Q: The target is a tyrosine-type recombinase/integrase from Fusobacteriaceae. What chemical problem does the site pose?

A: It mixes lysines, arginines and histidines with tyrosines, amides and a few nonpolar side chains, so a binder must accommodate charge, hydrogen bonding and packing together. Every structure and outcome here is computed, with no laboratory measurement behind it.

Q: Here is the target: MKKKGQAVKPLKKNDVNKIFRFLEKEKNIIMLSIVKIALNTGLRISDILLLKFEDISTTVLTEKKTQKTKNIIFNSECKKVVNNLIEHYKRNEIQNYDRDFLFKSSKNLNNPITYQGVNYHIIRIREALNISYPMNTHSFRKTWARAVYSKYNDLVLVMKLLNHSNPRVTLRYIGIEEEEFTKVYSEILF

The starting minibinder, our first incumbent, is: MTKLEKLFNALLDIDEIEMEAYIEKAAKRGINLPYSFFIEVSTKMTLKEFKKYLEKHGYSVEDLLQ

Modelled complex:
């Protein structure tokens, strides 16, 4: 298809590590936390921004865009991220530092950080790190999905986790190429 | 939030399935949206740049919000 070279792709693992180091160096704890939650849950950024501290102990989430309900389990990395975020808010004397939205707007603590704000940071990160391929808020969910596929080698599992009904959509989403066809033809011998 | 901001936020959050459906809906209304429209909007620009981009390409915020 004409759009393969322009598609948003899963991040390369080295680029994920570069993003973490960049955000750590800037002490941008909020963006680092958003990125880590996205990479450890596969949630859309729009749903991540609506998370509240009360949601992290019970993880039934209704996706804003699909109205489908998911059971999300925060892993040990997500719990570390939440603890680090609480410490960040405490150090900055933020009112309600362990309540309401996880990702509070500095302009109005009763509101989450805006989607546009996250998008601005992603553009800035891509430019600063010279990442050569298209990158946006979906990059992290795609990276998570690719990691699930790489670990379990089970496309149907990934389809279910993403709520996809069409395997071609899922394959494009995780950036699977046809590189192994030659190997198949050479290895199946009777 | 303005209509421009609503449109921009919706386009930033669009995935591949939604993108194809959006293009099809727009085409029925006589609006041709190439795939590159979504990639450029979601990977390359701020709200201010988005406003200029729509003006440059003759797109109407109202038409695209439908």
């Amino acid at each position: 298809m004409k759009k393969k070279g322009q598609a948003v792709k899963p991040l390369k693992k080295n680029d994920v590590n570069k993003i973490f180091r960049f955000l750590e160096k800037e002490k941008n704890i909020i963006m680092l936390s958003i990125v880590k939650i996205a990479l450890n849950t596969g949630l859309r950024i729009s749903d991540i921004l609506l998370l509240k501290f009360e949601d992290i102990s019970t993880t039934v989430l209704t996706e804003k865009k699909t109205q489908k309900t998911k059971n999300i389990i925060f892993n040990s990395e997500c719990k570390k991220v939440v603890n680090n975020l609480i410490e960040h808010y405490k150090r900055n004397e933020i009112q309600n530092y362990d309540r309401d939205f996880l990702f509070k707007s500095s302009k109005n603590l009763n509101n989450p950080i805006t989607y546009q704000g996250v998008n601005y940071h992603i553009i800035r990160i891509r430019e600063a790190l010279n990442i050569s391929y298209p990158m946006n808020t979906h990059s992290f969910r795609k990276t998570w999905a690719r990691a699930v596929y790489s670990k379990y080698n089970d496309l149907v599992l990934v389809m279910k986790l993403l709520n996809h009904s069409n395997p071609r959509v899922t394959l494009r989403y995780i950036g699977i190429e046809e590189e192994e066809f030659t190997k198949v033809y050479s290895e199946i011998l009777f | 939030m303005t209509k421009l901001e609503k449109l921009f936020n919706a386009l930033l959050d669009i995935d591949e399935i939604e993108m194809e459906a959006y293009i099809e809906k727009a085409a029925k209304r006589g609006i041709n949206l190439p795939y590159s429209f979504f990639i450029e909007v979601s990977t390359k620009m701020t709200l201010k740049e988005f406003k200029k981009y729509l003006e440059k390409h003759g797109y109407s915020v109202e038409d695209l919000l439908q």

Each mutant is built on and compared with the incumbent, the best design so far. What do the binder mutations L12R, D13L and I17V do?

A: The mutant ranks far worse, with no reliable binding pose. In the incumbent, Leu12 packs against the target's Tyr115, Gln116 and Asn119, Asp13 pairs with its Lys65, and Ile17 touches its Val169. Adding positive charge and removing an acid plausibly suits this basic site badly, but the three effects are inseparable.

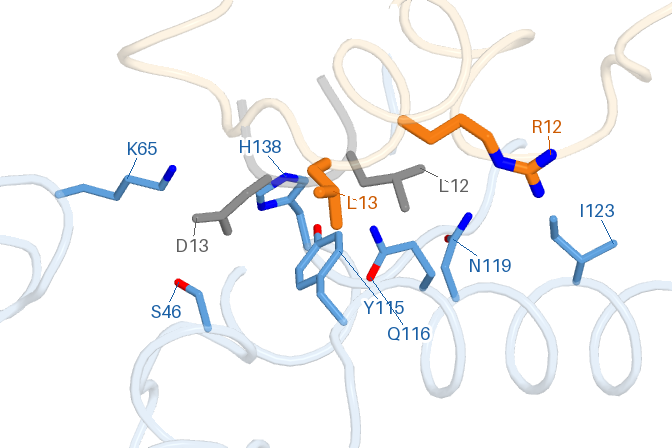
D13L and L12R near target Lys65, Tyr115, Gln116 and Asn119, with old side chains gray, new ones orange and target residues blue. Each close-up shows one of several predicted models, with close polar atoms joined by dashes; the text counts only contacts that most of the models share.

Q: What about K44V?

A: It is predicted to be harmful. The binder's Lys44, in helix 3, only grazes target Ile123, so that contact hardly explains why the pose becomes uncertain. Valine's weak helix preference may matter.

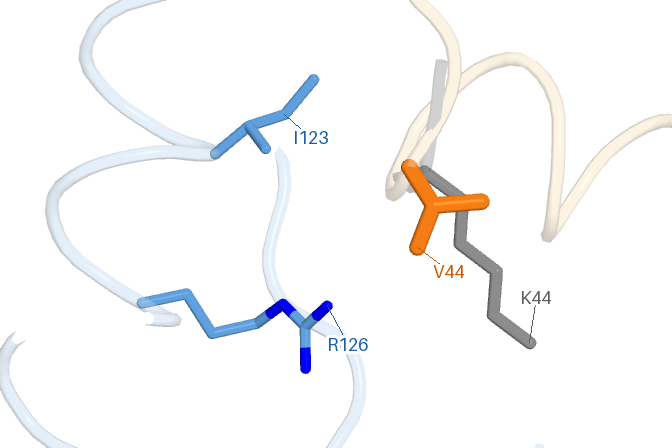
K44V beside target Ile123 and Arg126.

Q: And L12K, Y35F and M45Y?

A: This is a far poorer predicted binder, without a dependable pose. A charge again replaces the packing of Leu12, which may be costly. However, Tyr35, against target Lys3, and Met45, whose backbone bonds to target Asn119, change too.

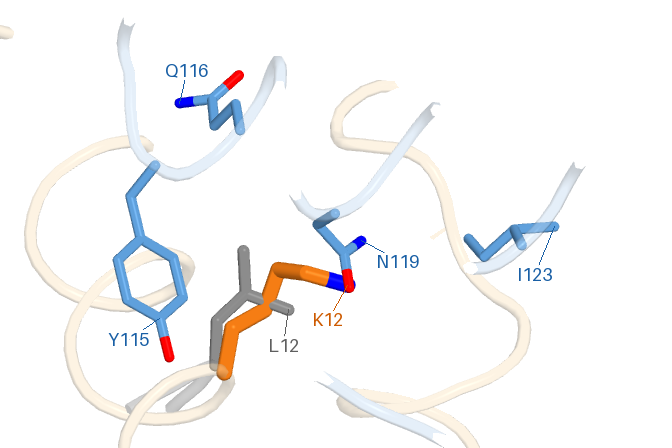
L12K, laid onto the incumbent's pose, near target Tyr115, Gln116 and Asn119.

Q: How does L12I with I17T fare?

A: It ranks about level, so the incumbent stays. Ile12 packs against the same three target residues as leucine, and Thr17 still touches target Val169. Similar bulk apparently preserves the fit. New contacts elsewhere, including binder Glu5 to target Gln116, bring no net gain.

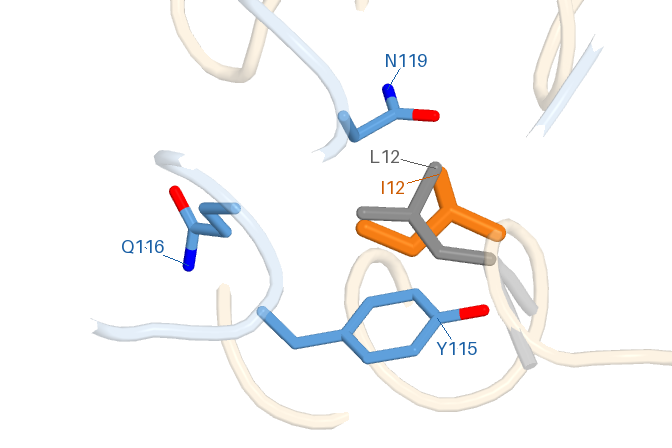
L12I against target Tyr115, Gln116 and Asn119.

Q: What comes of E16D and Y35M?

A: The mutant ranks better and becomes the incumbent. Asp16, in helix 2, keeps the salt bridge to target Lys142 with a shorter side chain, while Met35 gives up tyrosine's contact with target Lys3. The binder's Leu12 gains a backbone hydrogen bond to target His138. The binder may sit more snugly, though neither mutation can be credited alone.

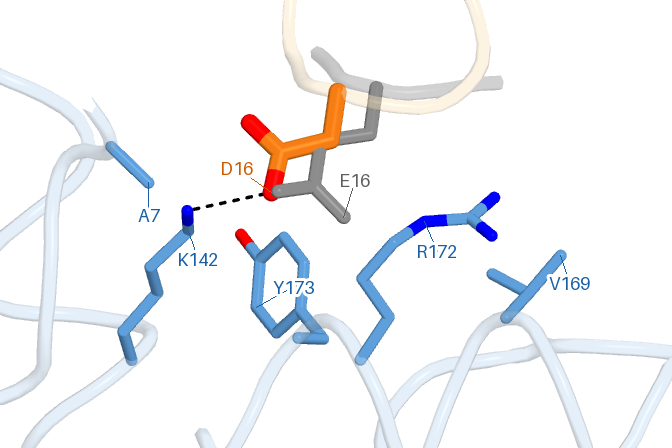
E16D near target Lys142, Arg172 and Tyr173.

Q: Now E5L, I17V and M35N?

A: Together they are predicted to be very harmful, and the pose is no longer trustworthy. Glu5 only brushes target Gln116, Ile17 touches target Val169, and Met35 has no stable partner. Such modest contacts leave the large drop unexplained.

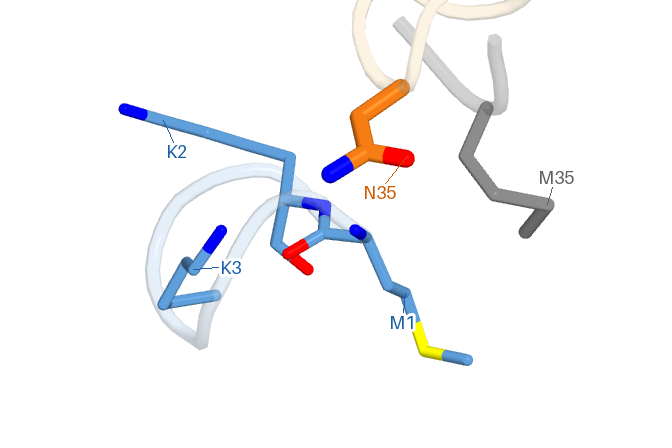
M35N, laid onto the incumbent's pose, near target Met1, Lys2 and Lys3.

Q: What happens with E18P, E20P and T46I?

A: The mutant ranks far worse and finds no convincing pose. The binder's Glu18 and Glu20 form salt bridges with target Lys65 and Arg172, while Thr46 skims target Tyr120. Prolines remove both charges and, lacking a backbone NH, probably distort helix 2.

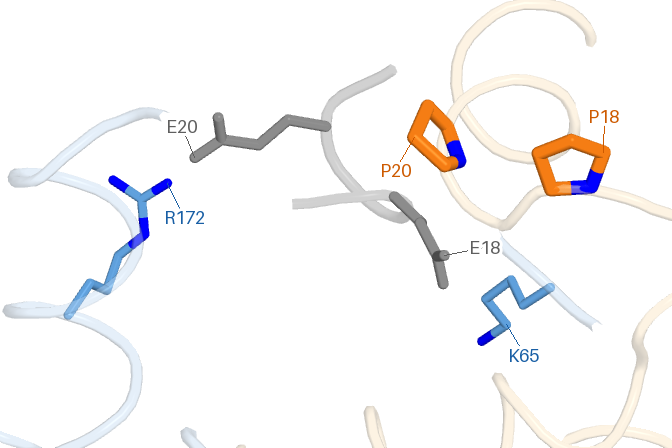
E18P and E20P, laid onto the incumbent's pose, near target Lys65 and Arg172.

Q: And L12V, I14V and I39V?

A: They give a much poorer predicted binder, with no reliable placement. Each shortens a side chain at the interface: Leu12 lies against target Tyr115, Ile14 bonds through its backbone to target His138, and Ile39 rests on target Pro134. Looser packing is a plausible cause.

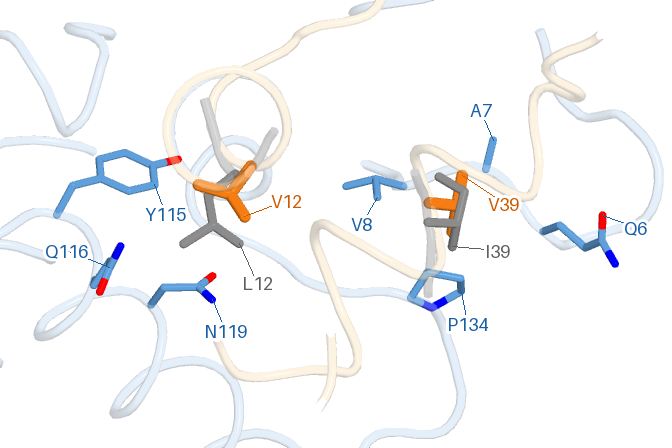
L12V and I39V near target Tyr115, Gln116, Asn119 and Pro134.

Q: What about F8Q, D15Q and E20F?

A: This combination ranks far worse, its pose uncertain. In the incumbent, Phe8 packs on target Gln116, Asp15 lies against target His138 and Tyr173, and Glu20 pairs with target Arg172. Losing that aromatic contact and two acids could each contribute.

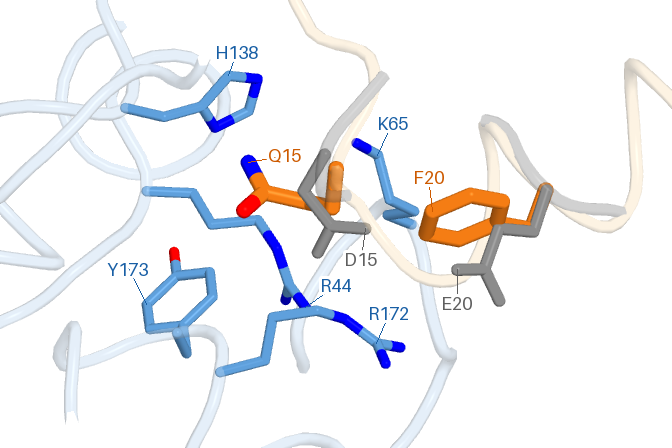
D15Q and E20F, laid onto the incumbent's pose, near target His138, Arg172 and Tyr173.

Q: What does L12V do alone?

A: It is predicted to be very harmful, leaving no credible pose. Valine is presumably too short to fill leucine's place against target Tyr115, Gln116 and Asn119. Branching near the backbone is a weaker explanation, since isoleucine shares it and is tolerated alongside I17T. This mutation could by itself account for the triple-valine result.

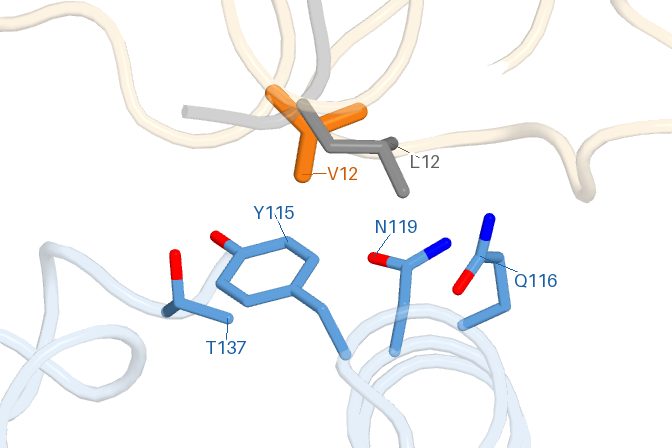
L12V beside target Tyr115, Gln116, Asn119 and Thr137.

Q: How about D13E, I17E and P34S?

A: The mutant is a better predicted binder and takes over as incumbent. Glu13 trades aspartate's salt bridge with target Lys65 for one with Lys64, and loses hydrogen bonds to target Ser46 and Tyr115 while keeping its backbone bonds. Glu17 still touches target Val169, and adds salt bridges to target Arg44 and Arg141 and a hydrogen bond to His164. Ser34, like the proline, has no lasting contact. An extra acid among basic residues is a likely benefit, but it is not tested alone.

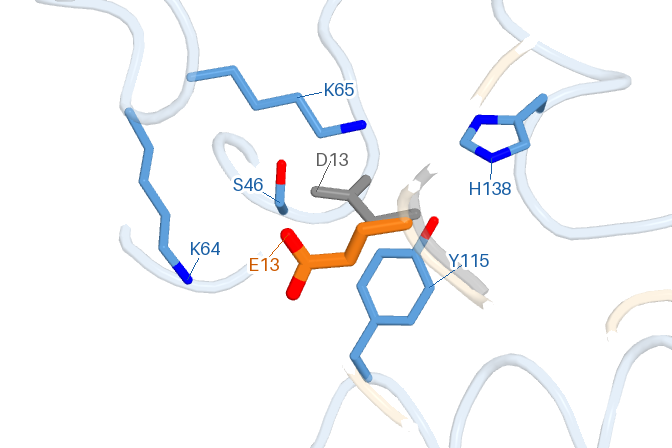
D13E near target Ser46, Lys64, Lys65, Tyr115 and His138.

Q: And L11V?

A: It is predicted to be helpful and is carried forward. Neither residue at this helix 1 position steadily touches the target, and binder Glu17 even loses its bridge to target Arg141. The contacts do not explain the gain.

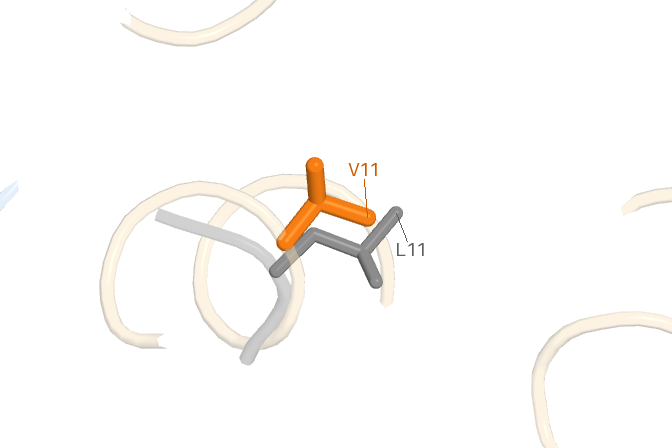
L11V, with no target residue close enough to draw.

Q: What follows from E5N with A26L?

A: The pair is predicted to be harmless, and the incumbent stands. Asn5 hydrogen-bonds to target Gln116, which glutamate only grazes, while position 26 has no steady contact either way. An exposed hydrogen bond may gain little over bonding to water.

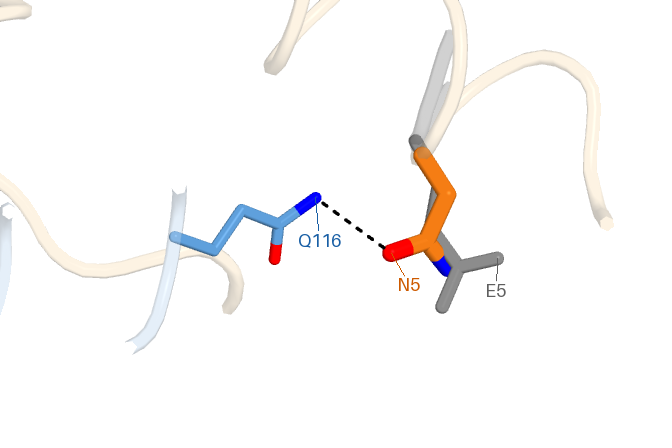
E5N beside target Gln116.

Q: And E13R, E18R and S42E?

A: The mutant ranks far worse, with no dependable pose. Glu13 and Glu18 both sit by target Lys65, where arginines would probably be repelled. The binder's small Ser42 hydrogen-bonds to target Asn136 and Asn119, and glutamate may crowd that spot.

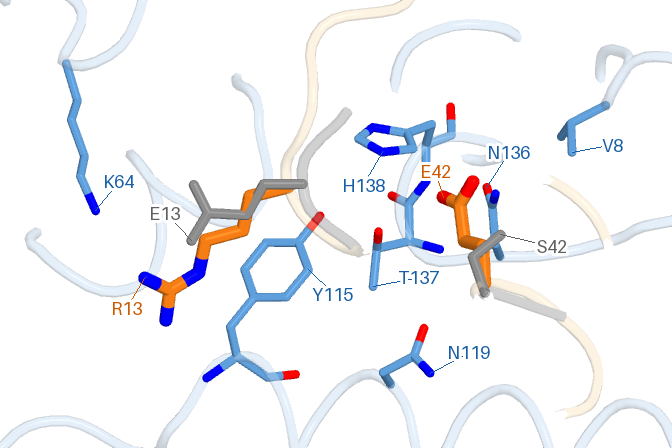
S42E and E13R, laid onto the incumbent's pose, near target Lys64, Tyr115, Asn119 and Asn136.

Q: What about F8I with E18P?

A: The result is a far poorer predicted binder whose placement is uncertain. Isoleucine replaces the ring lying on target Gln116, and proline removes the salt bridge to target Lys65. Both mutants containing Pro18 fare badly, which suggests a problem there without isolating it.

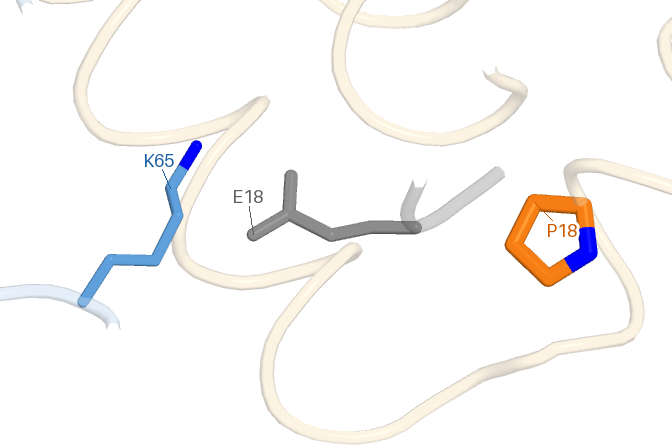
E18P, laid onto the incumbent's pose, beside target Lys65.

Q: How does E49D fare?

A: The ranking is essentially unchanged, so it is not kept. This helix 4 position retains its charge and has no steady target contact with either acid.

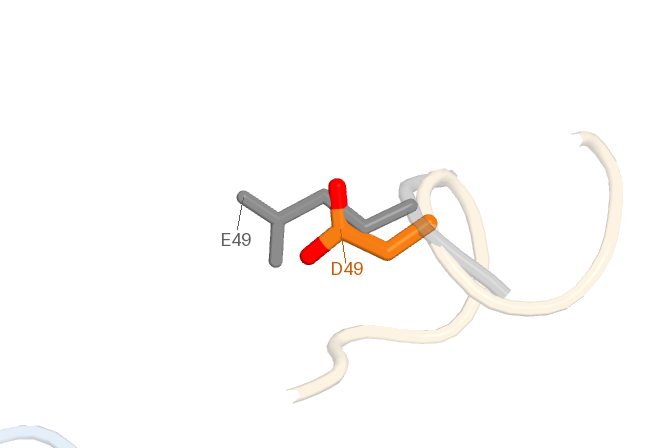
E49D, with no target residue close enough to draw.

Q: And A26L by itself?

A: It is predicted to be harmless, and the incumbent remains. Neither alanine nor leucine at this helix 2 position engages the target, so the added bulk apparently has nothing to offer the interface.

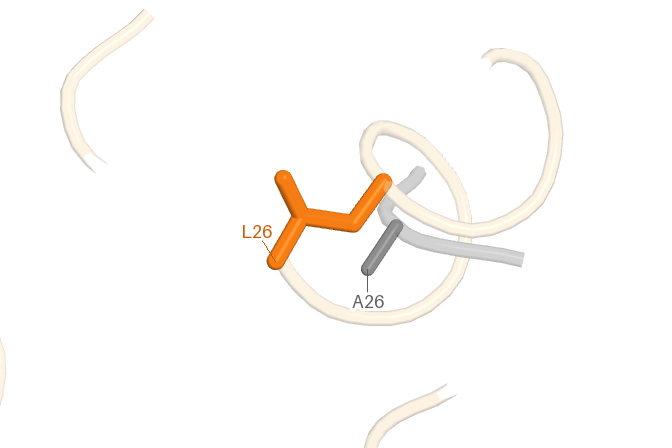
A26L, with no target residue close enough to draw.

Q: Which design comes out best overall?

A: The one carrying L11V, D13E, E16D, I17E, P34S and Y35M. It is a far better predicted binder than the start, with a confidently modelled interface.

Its sequence is: MTKLEKLFNAVLEIDDEEMEAYIEKAAKRGINLSMSFFIEVSTKMTLKEFKKYLEKHGYSVEDLLQ

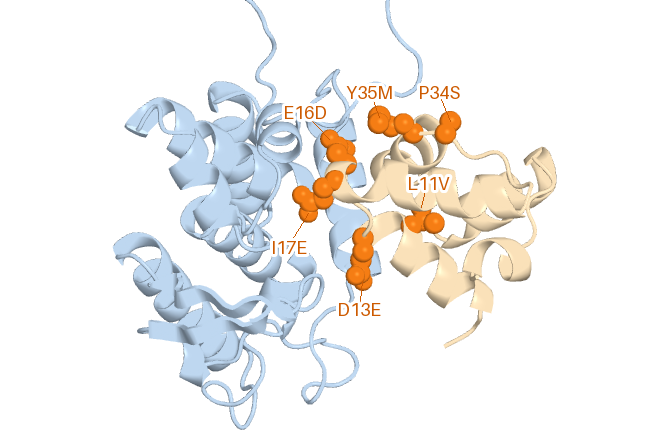
The final complex, with the target pale blue, the binder pale orange and side chains that differ from the start as orange spheres.

Q: What does this target want from a binder?

A: The predictions favor a leucine-sized nonpolar side chain at binder position 12, against target Tyr115, Gln116 and Asn119, with Phe8 alongside. The backbone of binder residues 12 to 14 bonds to target His138. Acids follow: Asp15 and Asp16 pair with target Lys142, Glu18 pairs with Lys65, and Glu17 hydrogen-bonds to His164. Glu13 packs on target Tyr115, though its salt bridge and those of Glu17 do not persist in the final model. In helix 3, the small polar Ser42 and Thr43 meet the target around Asn136.

The predictions most clearly disfavor valine at binder position 12, and also at 44. On evidence from combined mutations only, they also argue against positive charges at 12, 13 and 18, and prolines in helix 2.